Interface edits in a nanobody against a Tetrasphaera ACT domain-containing protein

This site on an ACT domain-containing protein from Tetrasphaera sets an alanine-rich helix face beside charged side chains and the edge of a strand. A binder has to cover shallow nonpolar surface while accommodating polar groups that are costly to take out of water.

Target sequence: MAGASGVPGASGVSGTPGQARALVVPQAADDATVLEVRADDRLGLLHELGMTFARAGLSVRSAHIATYAGQTLDTFYLTEFGGRLLEPAKVAQVVAMVIDTCDGHPPA

Starting nanobody (VHH) sequence: DVQLQASGGGSVQAGGSLRLSCVASQNISSLPELGWYRQVPGSQRERVALIRGDNIFYAGSVEGRFTISRDNAKNSIYLQMNNLKPEDSAVYYCRAILYQGYWGQGTQVTVSS

The predicted pose of the binder on its target:
């Protein structure tokens, strides 16, 4: 079967590997900071994200995981240890760490 | 969205120095991460240096020779590259994180032996 008839027309498709997004959803919860994460799904990603949150000093109170067409859209309900909402500097830190985790860059 | 414009590449003899600059379209003091990457043809982009908050990290191959810095007033980040080697030849890209990663255009660095 010589049929590499698969069309290489996927160039420029949204969701290009390495383009994870992470956003705080303002005022989505009173008792947690809500982080929405969109990324290419891969084996072990959720575990790596859990480790990422722990390294950032955060607890995950709950999560909603949705996967479709090789993409995941995850919502994490986060607190600092002790149950407090995330301070703005911590939000900035964890956003960067999450995007790097999802994009496959080694944690620094 | 963050737009990034990198410059400062060029040709230099081994042992020489170059300083790369990258100007951002918005205030960089609020960005969670700023960094420099490089790529040779046929390879993945590799991290060279990054700033995340108060922390700075370097690839082992450039530590002691390269220095990342920033000037918030000019919305700019820099990569000072000293004692350049032929294996440092690559296209260098600046990167910033806001709610996703943003890449600048590359700037070519060529180091001749």
């Amino acid at each position: 079967m010589a049929g590499a008839s698969g069309v290489p027309g996927a160039s420029g498709v949204s969701g290009t590997p390495g383009q994870a997004r992470a956003l705080v959803v303002p005022q989505a919860a009173d008792d947690a900071t809500v982080l929405e994460v969109r990324a290419d799904d891969r084996l072990g990603l959720l575990h790596e994200l859990g480790m990422t949150f722990a390294r950032a000093g955060l607890s995950v109170r709950s999560a909603h995981i949705a996967t479709y067409a090789g993409q995941t859209l995850d919502t994490f309900y986060l607190t600092e240890f002790g149950g407090r909402l995330l301070e703005p500097a911590k939000v900035a830190q964890v956003v960067a760490m999450v995007i790097d985790t999802c994009d496959g860059h080694p944690p620094a | 969205d963050v737009q990034l414009q990198a410059s400062g590449g060029g040709s230099v003899q081994a042992g020489g120095s170059l300083r790369l600059s990258c100007v951002a379209s918005q205030n960089i003091s609020s960005l969670p991460e700023l960094g420099w990457y490089r790529q040779v043809p046929g390879s993945q982009r590799e991290r060279v240096a990054l700033i995340r908050g108060d922390n700075i990290f370097y690839a082992g191959s450039v530590e002691g020779r390269f220095t990342i810095s920033r000037d918030n007033a000019k919305n700019s980040i820099y990569l000072q590259m000293n004692n350049l080697k032929p294996e440092d030849s690559a296209v260098y890209y600046c990167r910033a994180i806001l709610y996703q990663g943003y890449w600048g255009q590359g700037t070519q660095v060529t180091v001749s032996s």

Numbering runs sequentially along each chain, without an antibody scheme. At the start, binder Pro32 and Glu33 (CDR1), Arg52 (CDR2), and Arg95 and Ile97 (CDR3) meet the target helix, while binder Tyr99 and Gln100 (CDR3) meet the strand. Binder Tyr37 and Arg47 (framework) and Phe57 (CDR2) reach the target's C-terminal tail. All structures and outcomes here are computed predictions, with nothing measured. Each trial edits the best design so far, called the working design, and is compared with it.

Trial 1. I97H with Q100L gives a large predicted loss. Binder Ile97 rests against target Ala96 and Ile99, and binder Gln100 hydrogen-bonds to target Arg21. The variant cannot be placed reliably, so its contacts are unknown. A polar ring may suit the nonpolar patch poorly, and a leucine side chain cannot keep the hydrogen bond.

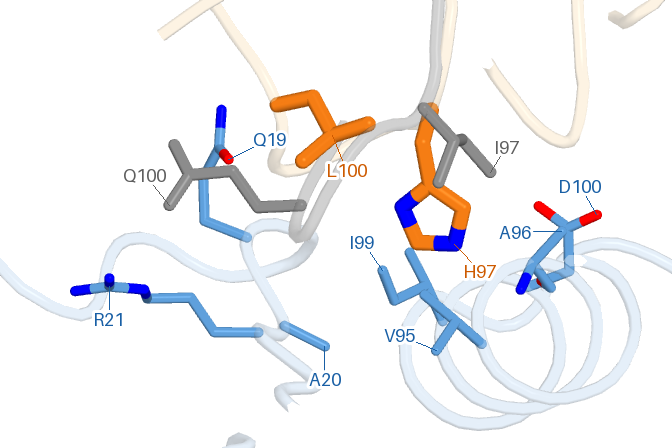
I97H and Q100L overlaid on the earlier pose near target Arg21, Ala96 and Ile99, with old side chains gray, new ones orange and target residues blue. Only one of the repeated predictions is pictured each time, with dashes for its possible hydrogen bonds; the discussion ignores those that don't recur across predictions.

Trial 2. With P32V and Y99L, the nanobody is expected to be a much weaker binder. Binder Pro32 touches target Ala92, while binder Tyr99 lies against target Arg21 and Leu23 and forms a backbone-to-backbone hydrogen bond with Ala22. No dependable pose emerges. Leucine retains the backbone groups but lacks the broad ring that may hold them against the strand.

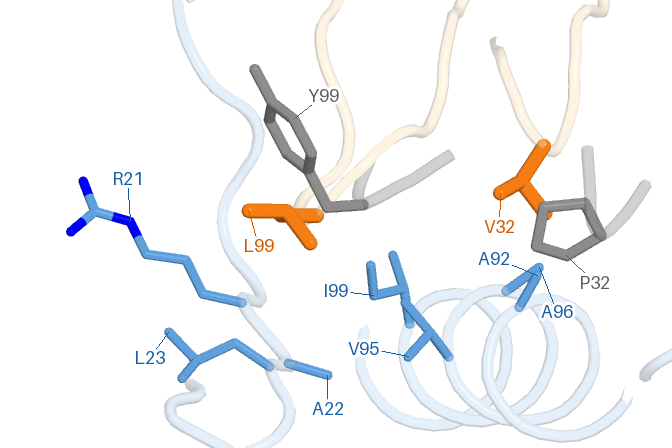
Y99L and P32V near target Arg21, Ala22, Leu23 and Ala92.

Trial 3. Pairing P32V with R95Q brings a large predicted loss. Binder Arg95 forms salt bridges with target Asp100 and Asp103, which neutral glutamine cannot reproduce. That is a plausible cause, but the new pose is uncertain, and valine beside target Ala92 may also contribute.

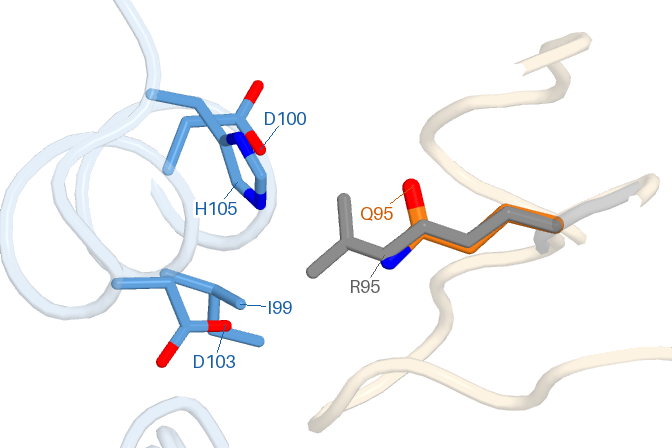
R95Q overlaid on the earlier pose near target Asp100 and Asp103.

Trial 4. P32G and R52S are expected to make a far weaker binder. Binder Arg52 lies across target Ala96 and Met97 and pairs with Asp100. Serine has neither its reach nor its charge, and glycine removes the ring touching target Ala92. Both edits probably thin the helix contact, though no reliable pose shows this.

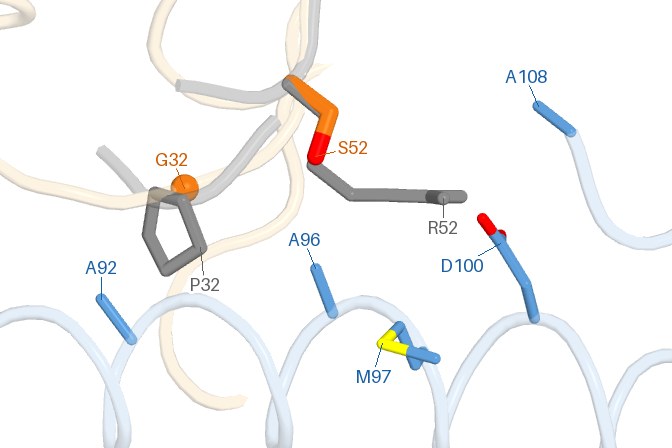
R52S and P32G overlaid on the earlier pose near target Ala92, Ala96, Met97 and Asp100.

Trial 5. For E33T with F57Y, the result is a predicted loss. Binder Glu33 sits on target Ala96, close to the like charge of Asp100. Threonine removes that charge but only grazes Ala96. The pose moves, and binder Tyr57 does not keep the phenylalanine's contact with target Ala108, so lost packing may outweigh any relief of repulsion.

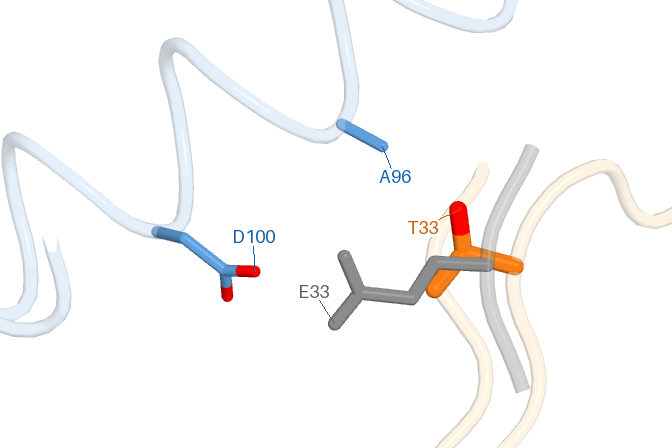
E33T beside target Ala96 and Asp100.

Trial 6. F57N, R95Y and L98F together produce a large predicted loss. They remove the ring on target Ala108 and the charge serving target Asp100 and Asp103, and enlarge a CDR3 residue that only brushes target Val95 and Ile99. The variant has no trustworthy pose. As in trial 3, losing binder Arg95 is a likely but unisolated cause.

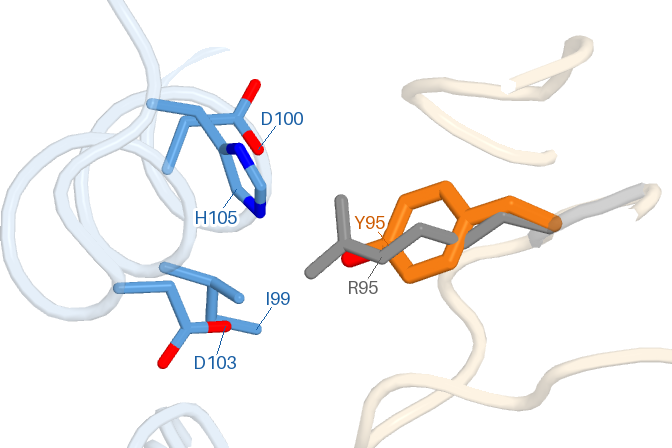
R95Y overlaid on the earlier pose near target Asp100, Asp103 and His105.

Trial 7. The P32A and E33Q variant is expected to be a weaker binder. Binder Gln33 stays on target Ala96, and both it and binder Tyr37 gain hydrogen bonds to target Asp100. Binder Arg47 gains one to the target His105 backbone. However, binder Ala32 loses target Ala92, and binder Arg52 loses its Ala96 packing and Asp100 salt bridge. The new bonds apparently do not compensate.

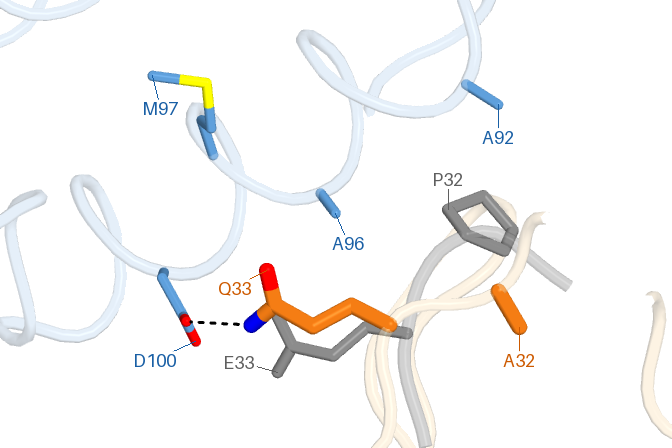
E33Q and P32A near target Ala92, Ala96 and Asp100.

Trial 8. P32L, G53S and G101A together produce a predicted gain, and all three enter the working design. Binder Leu32 reaches target Val95 as well as Ala92. Binder Ser53 (CDR2) brushes target Ala89 and Ala92, where glycine had no lasting contact, and binder Ala101 (CDR3) makes a backbone hydrogen bond to target Gln19, previously only grazed. As the pose adjusts, binder Arg52 moves from target Ala96 to Ala92, binder Glu33 leaves target Asp100, and binder Tyr37 leaves target His105. Leucine may cover the helix better than the smaller residues tried there, but its share is not isolated.

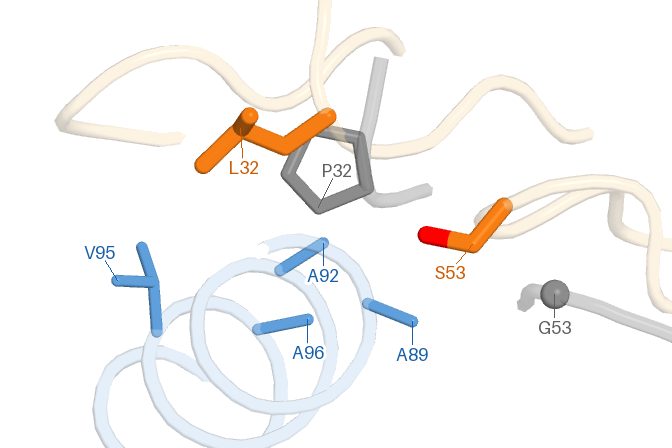
P32L and G53S near target Ala89, Ala92 and Val95.

Trial 9. With E33Q and Q100R, the nanobody is expected to be a stronger binder, and both edits are kept. Binder position 33 touches target Ala96 lightly before and after. Binder Arg100 retains glutamine's packing on target Arg21 despite their like charges and adds a hydrogen bond to the target Gly18 backbone. Binder Arg52 gains one to the target Ala108 backbone. These bonds may explain the gain. E33Q also accompanies the loss in trial 7, so its own effect is unresolved.

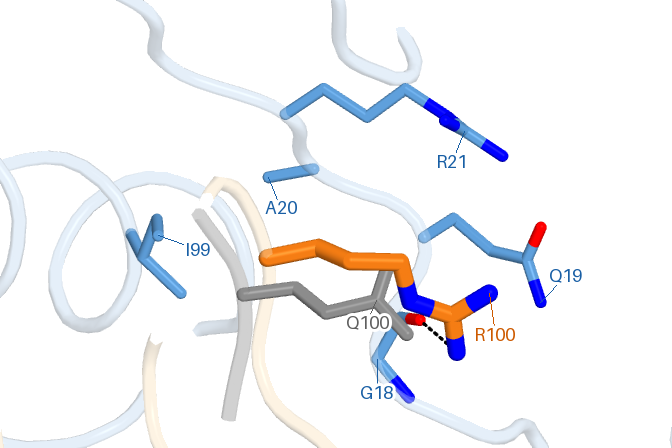
Q100R near target Gly18 and Arg21.

Trial 10. S53N, I97R and L98V lead to a large predicted loss. Binder Ser53 and Leu98 make only glancing helix contacts, whereas binder Ile97 sits against target Ala96 and Ile99. A long, charged arginine on this nonpolar patch is the likeliest difficulty, although the variant cannot be positioned with confidence.

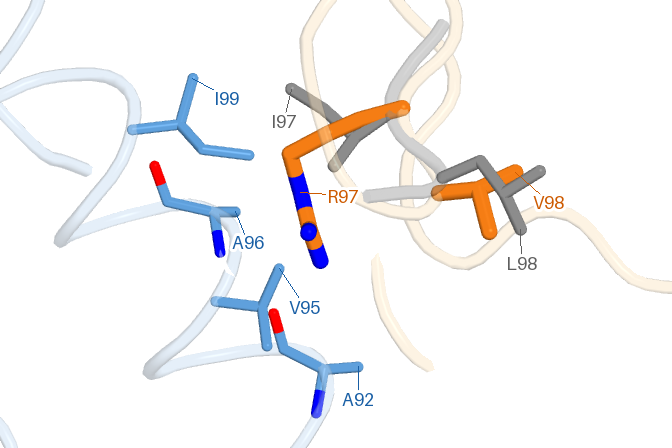
I97R and L98V overlaid on the earlier pose near target Val95, Ala96 and Ile99.

Trial 11. R52K with R100Q is expected to give a much weaker binder. Binder Arg52 lies on target Ala92 and Gln93 and bonds to the Ala108 backbone, while lysine merely grazes Ala108. Binder Gln100 trades the bond to target Gly18 for one to Arg21, the pose moves, and binder Phe57 settles on target Ala108. Positive charge alone seems insufficient at position 52, perhaps because lysine lacks arginine's flat, multiply donating end.

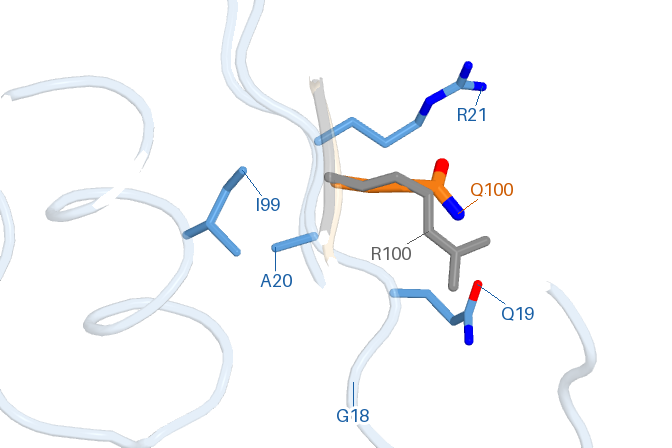
R100Q near target Gly18 and Arg21.

Trial 12. Combining R52K, I97F and Y99F causes a large predicted loss. Each edit preserves broad chemical character, yet no credible pose results. Lysine may again lose the bond to target Ala108, binder Phe97 may crowd target Ala96 and Ile99, and binder Phe99 drops the hydroxyl from the ring beside target Arg21 and Leu23. Their effects cannot be separated.

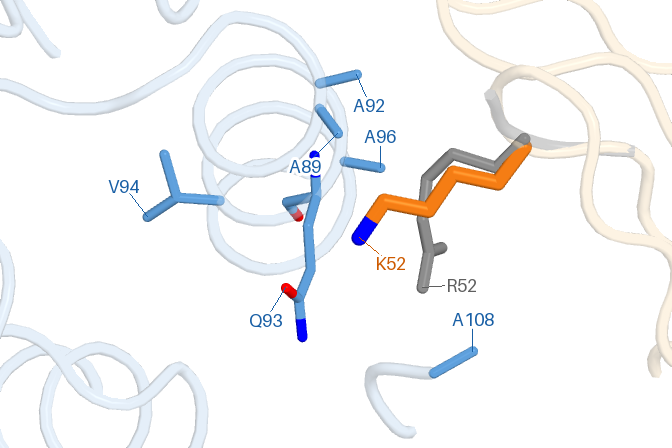
R52K overlaid on the earlier pose near target Ala92, Gln93 and Ala108.

Trial 13. The Y99M and A101T variant is expected to be a far weaker binder. Methionine replaces the ring on target Arg21 and Leu23 with a flexible chain. Threonine adds branching where binder Ala101 now lightly touches target Gly18, Ala20, Ile99 and Asp103. Either could unseat CDR3, but the new contacts are undetermined.

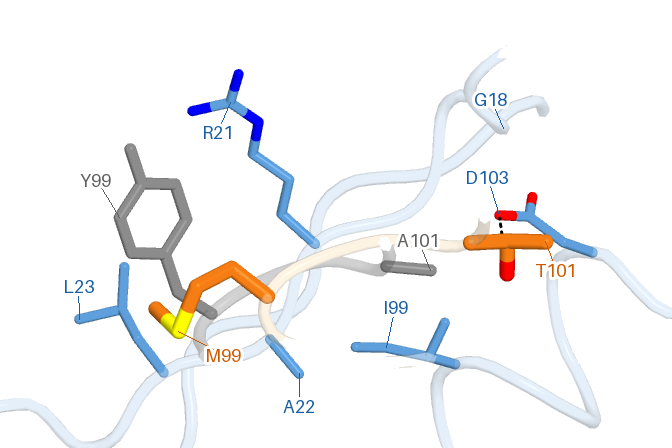
Y99M and A101T near target Arg21, Leu23, Ile99 and Asp103.

Trial 14. I97M plus A101K yields a large predicted loss. Methionine remains nonpolar but lacks the branched shape that meets target Ala96 and Ile99. Lysine could in principle pair with target Asp103, yet may be too long for alanine's space. Without a reliable pose, both explanations are tentative.

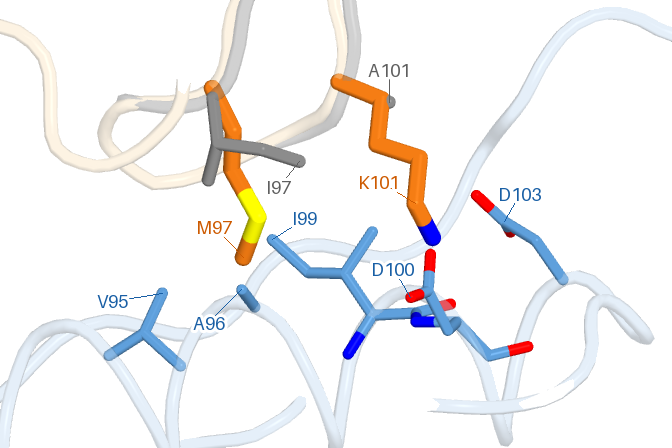
A101K and I97M overlaid on the earlier pose near target Ala96, Ile99 and Asp103.

Trial 15. For S53R with R100E, the predicted loss is large. Binder Arg53 packs more fully than serine on target Ala89 and Ala92, and binder Glu100 gains a salt bridge with target Arg21 while losing the Gly18 bond. In the shifted pose, binder Gln33 and Arg52 meet target Ala96 and binder Arg95 pairs with target Asp103, but Arg52 leaves target Ala92 and binder Arg47 leaves target Ala108. These mixed changes do not explain the size of the loss.

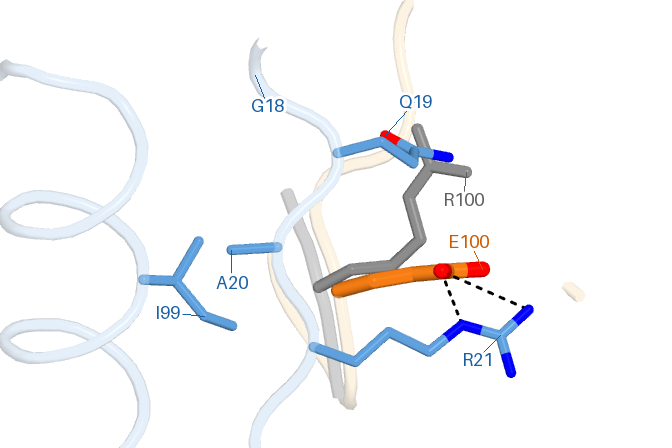
R100E near target Gly18 and Arg21.

Trial 16. R100Q and A101G, which restore the starting CDR3, are expected to make a weaker binder. Binder Gln100 stays against target Arg21 without the Gly18 bond, and binder Gly101 only skims target Gln19 and Ile99. Binder Gln33, Arg95 and Trp103 gain contacts with target Ala96, Asp103 and His105, respectively, while binder Arg52 leaves target Ala92. The missing Gly18 bond and displaced Arg52 recur from trials 11 and 15, suggesting that they matter.

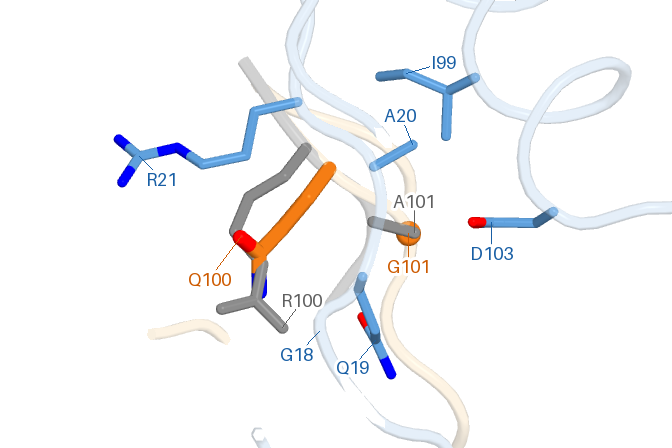
R100Q and A101G near target Gly18, Gln19, Arg21 and Ile99.

Trial 17. L50M and D54N, both in CDR2, bring a predicted gain and join the working design. Binder position 50 only brushes target Ala108 with either side chain, and position 54 has no persistent target contact. The contacts do not account for the gain, though removing a negative charge might suit a helix bearing aspartates.

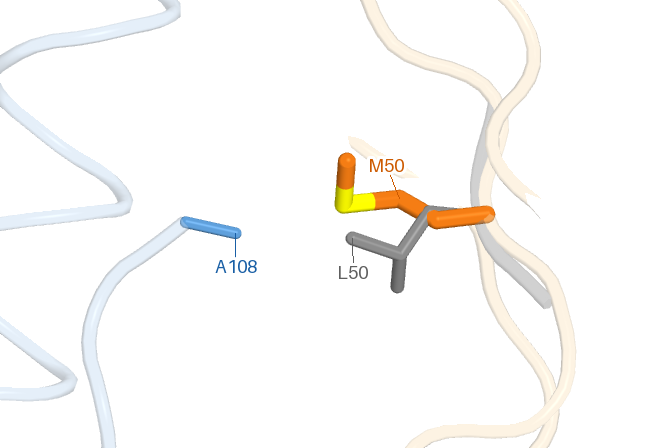
L50M beside target Ala108.

The best design overall is that of trial 17, carrying P32L, E33Q, L50M, G53S, D54N, Q100R and G101A. Its interface is predicted with confidence, and it is expected to be a much stronger binder than the starting nanobody.

Final sequence: DVQLQASGGGSVQAGGSLRLSCVASQNISSLLQLGWYRQVPGSQRERVAMIRSNNIFYAGSVEGRFTISRDNAKNSIYLQMNNLKPEDSAVYYCRAILYRAYWGQGTQVTVSS

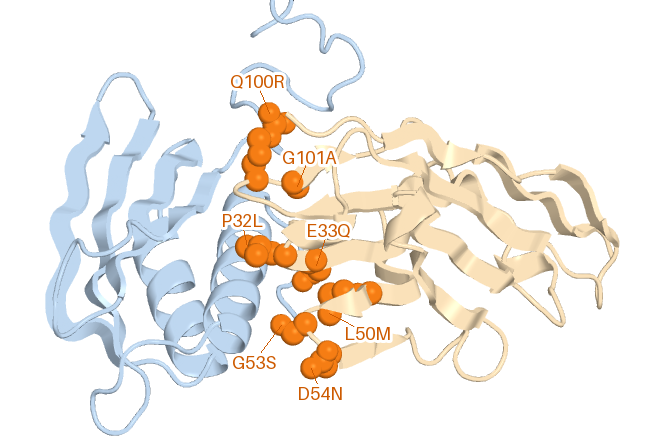
The final complex, with the target pale blue, the binder pale orange and side chains that differ from the start as orange spheres.

The predictions favor aliphatic cover on the target helix, with binder Leu32 on Ala92 and Val95 and binder Ile97 on Ala96 and Ile99. At the target strand, they favor binder Tyr99, its ring against Arg21 and Leu23 and its backbone bonded to Ala22. Arginines surround these contacts: binder Arg95 pairs with target Asp100, binder Arg52 spans target Ala92, Gln93 and the Ala108 backbone, binder Arg100 lies along target Arg21, and the unedited binder Arg47 meets target Ala108.

Because every trial combines edits, these preferences are inferences. The predictions favor keeping binder positions 53 and 101 small, as serine and alanine. They argue against shrinking position 32, putting polarity or a different shape at 97, replacing Tyr99, or giving up arginine at 52, 95 or 100, even when the substitute preserves the charge or offers a new salt bridge.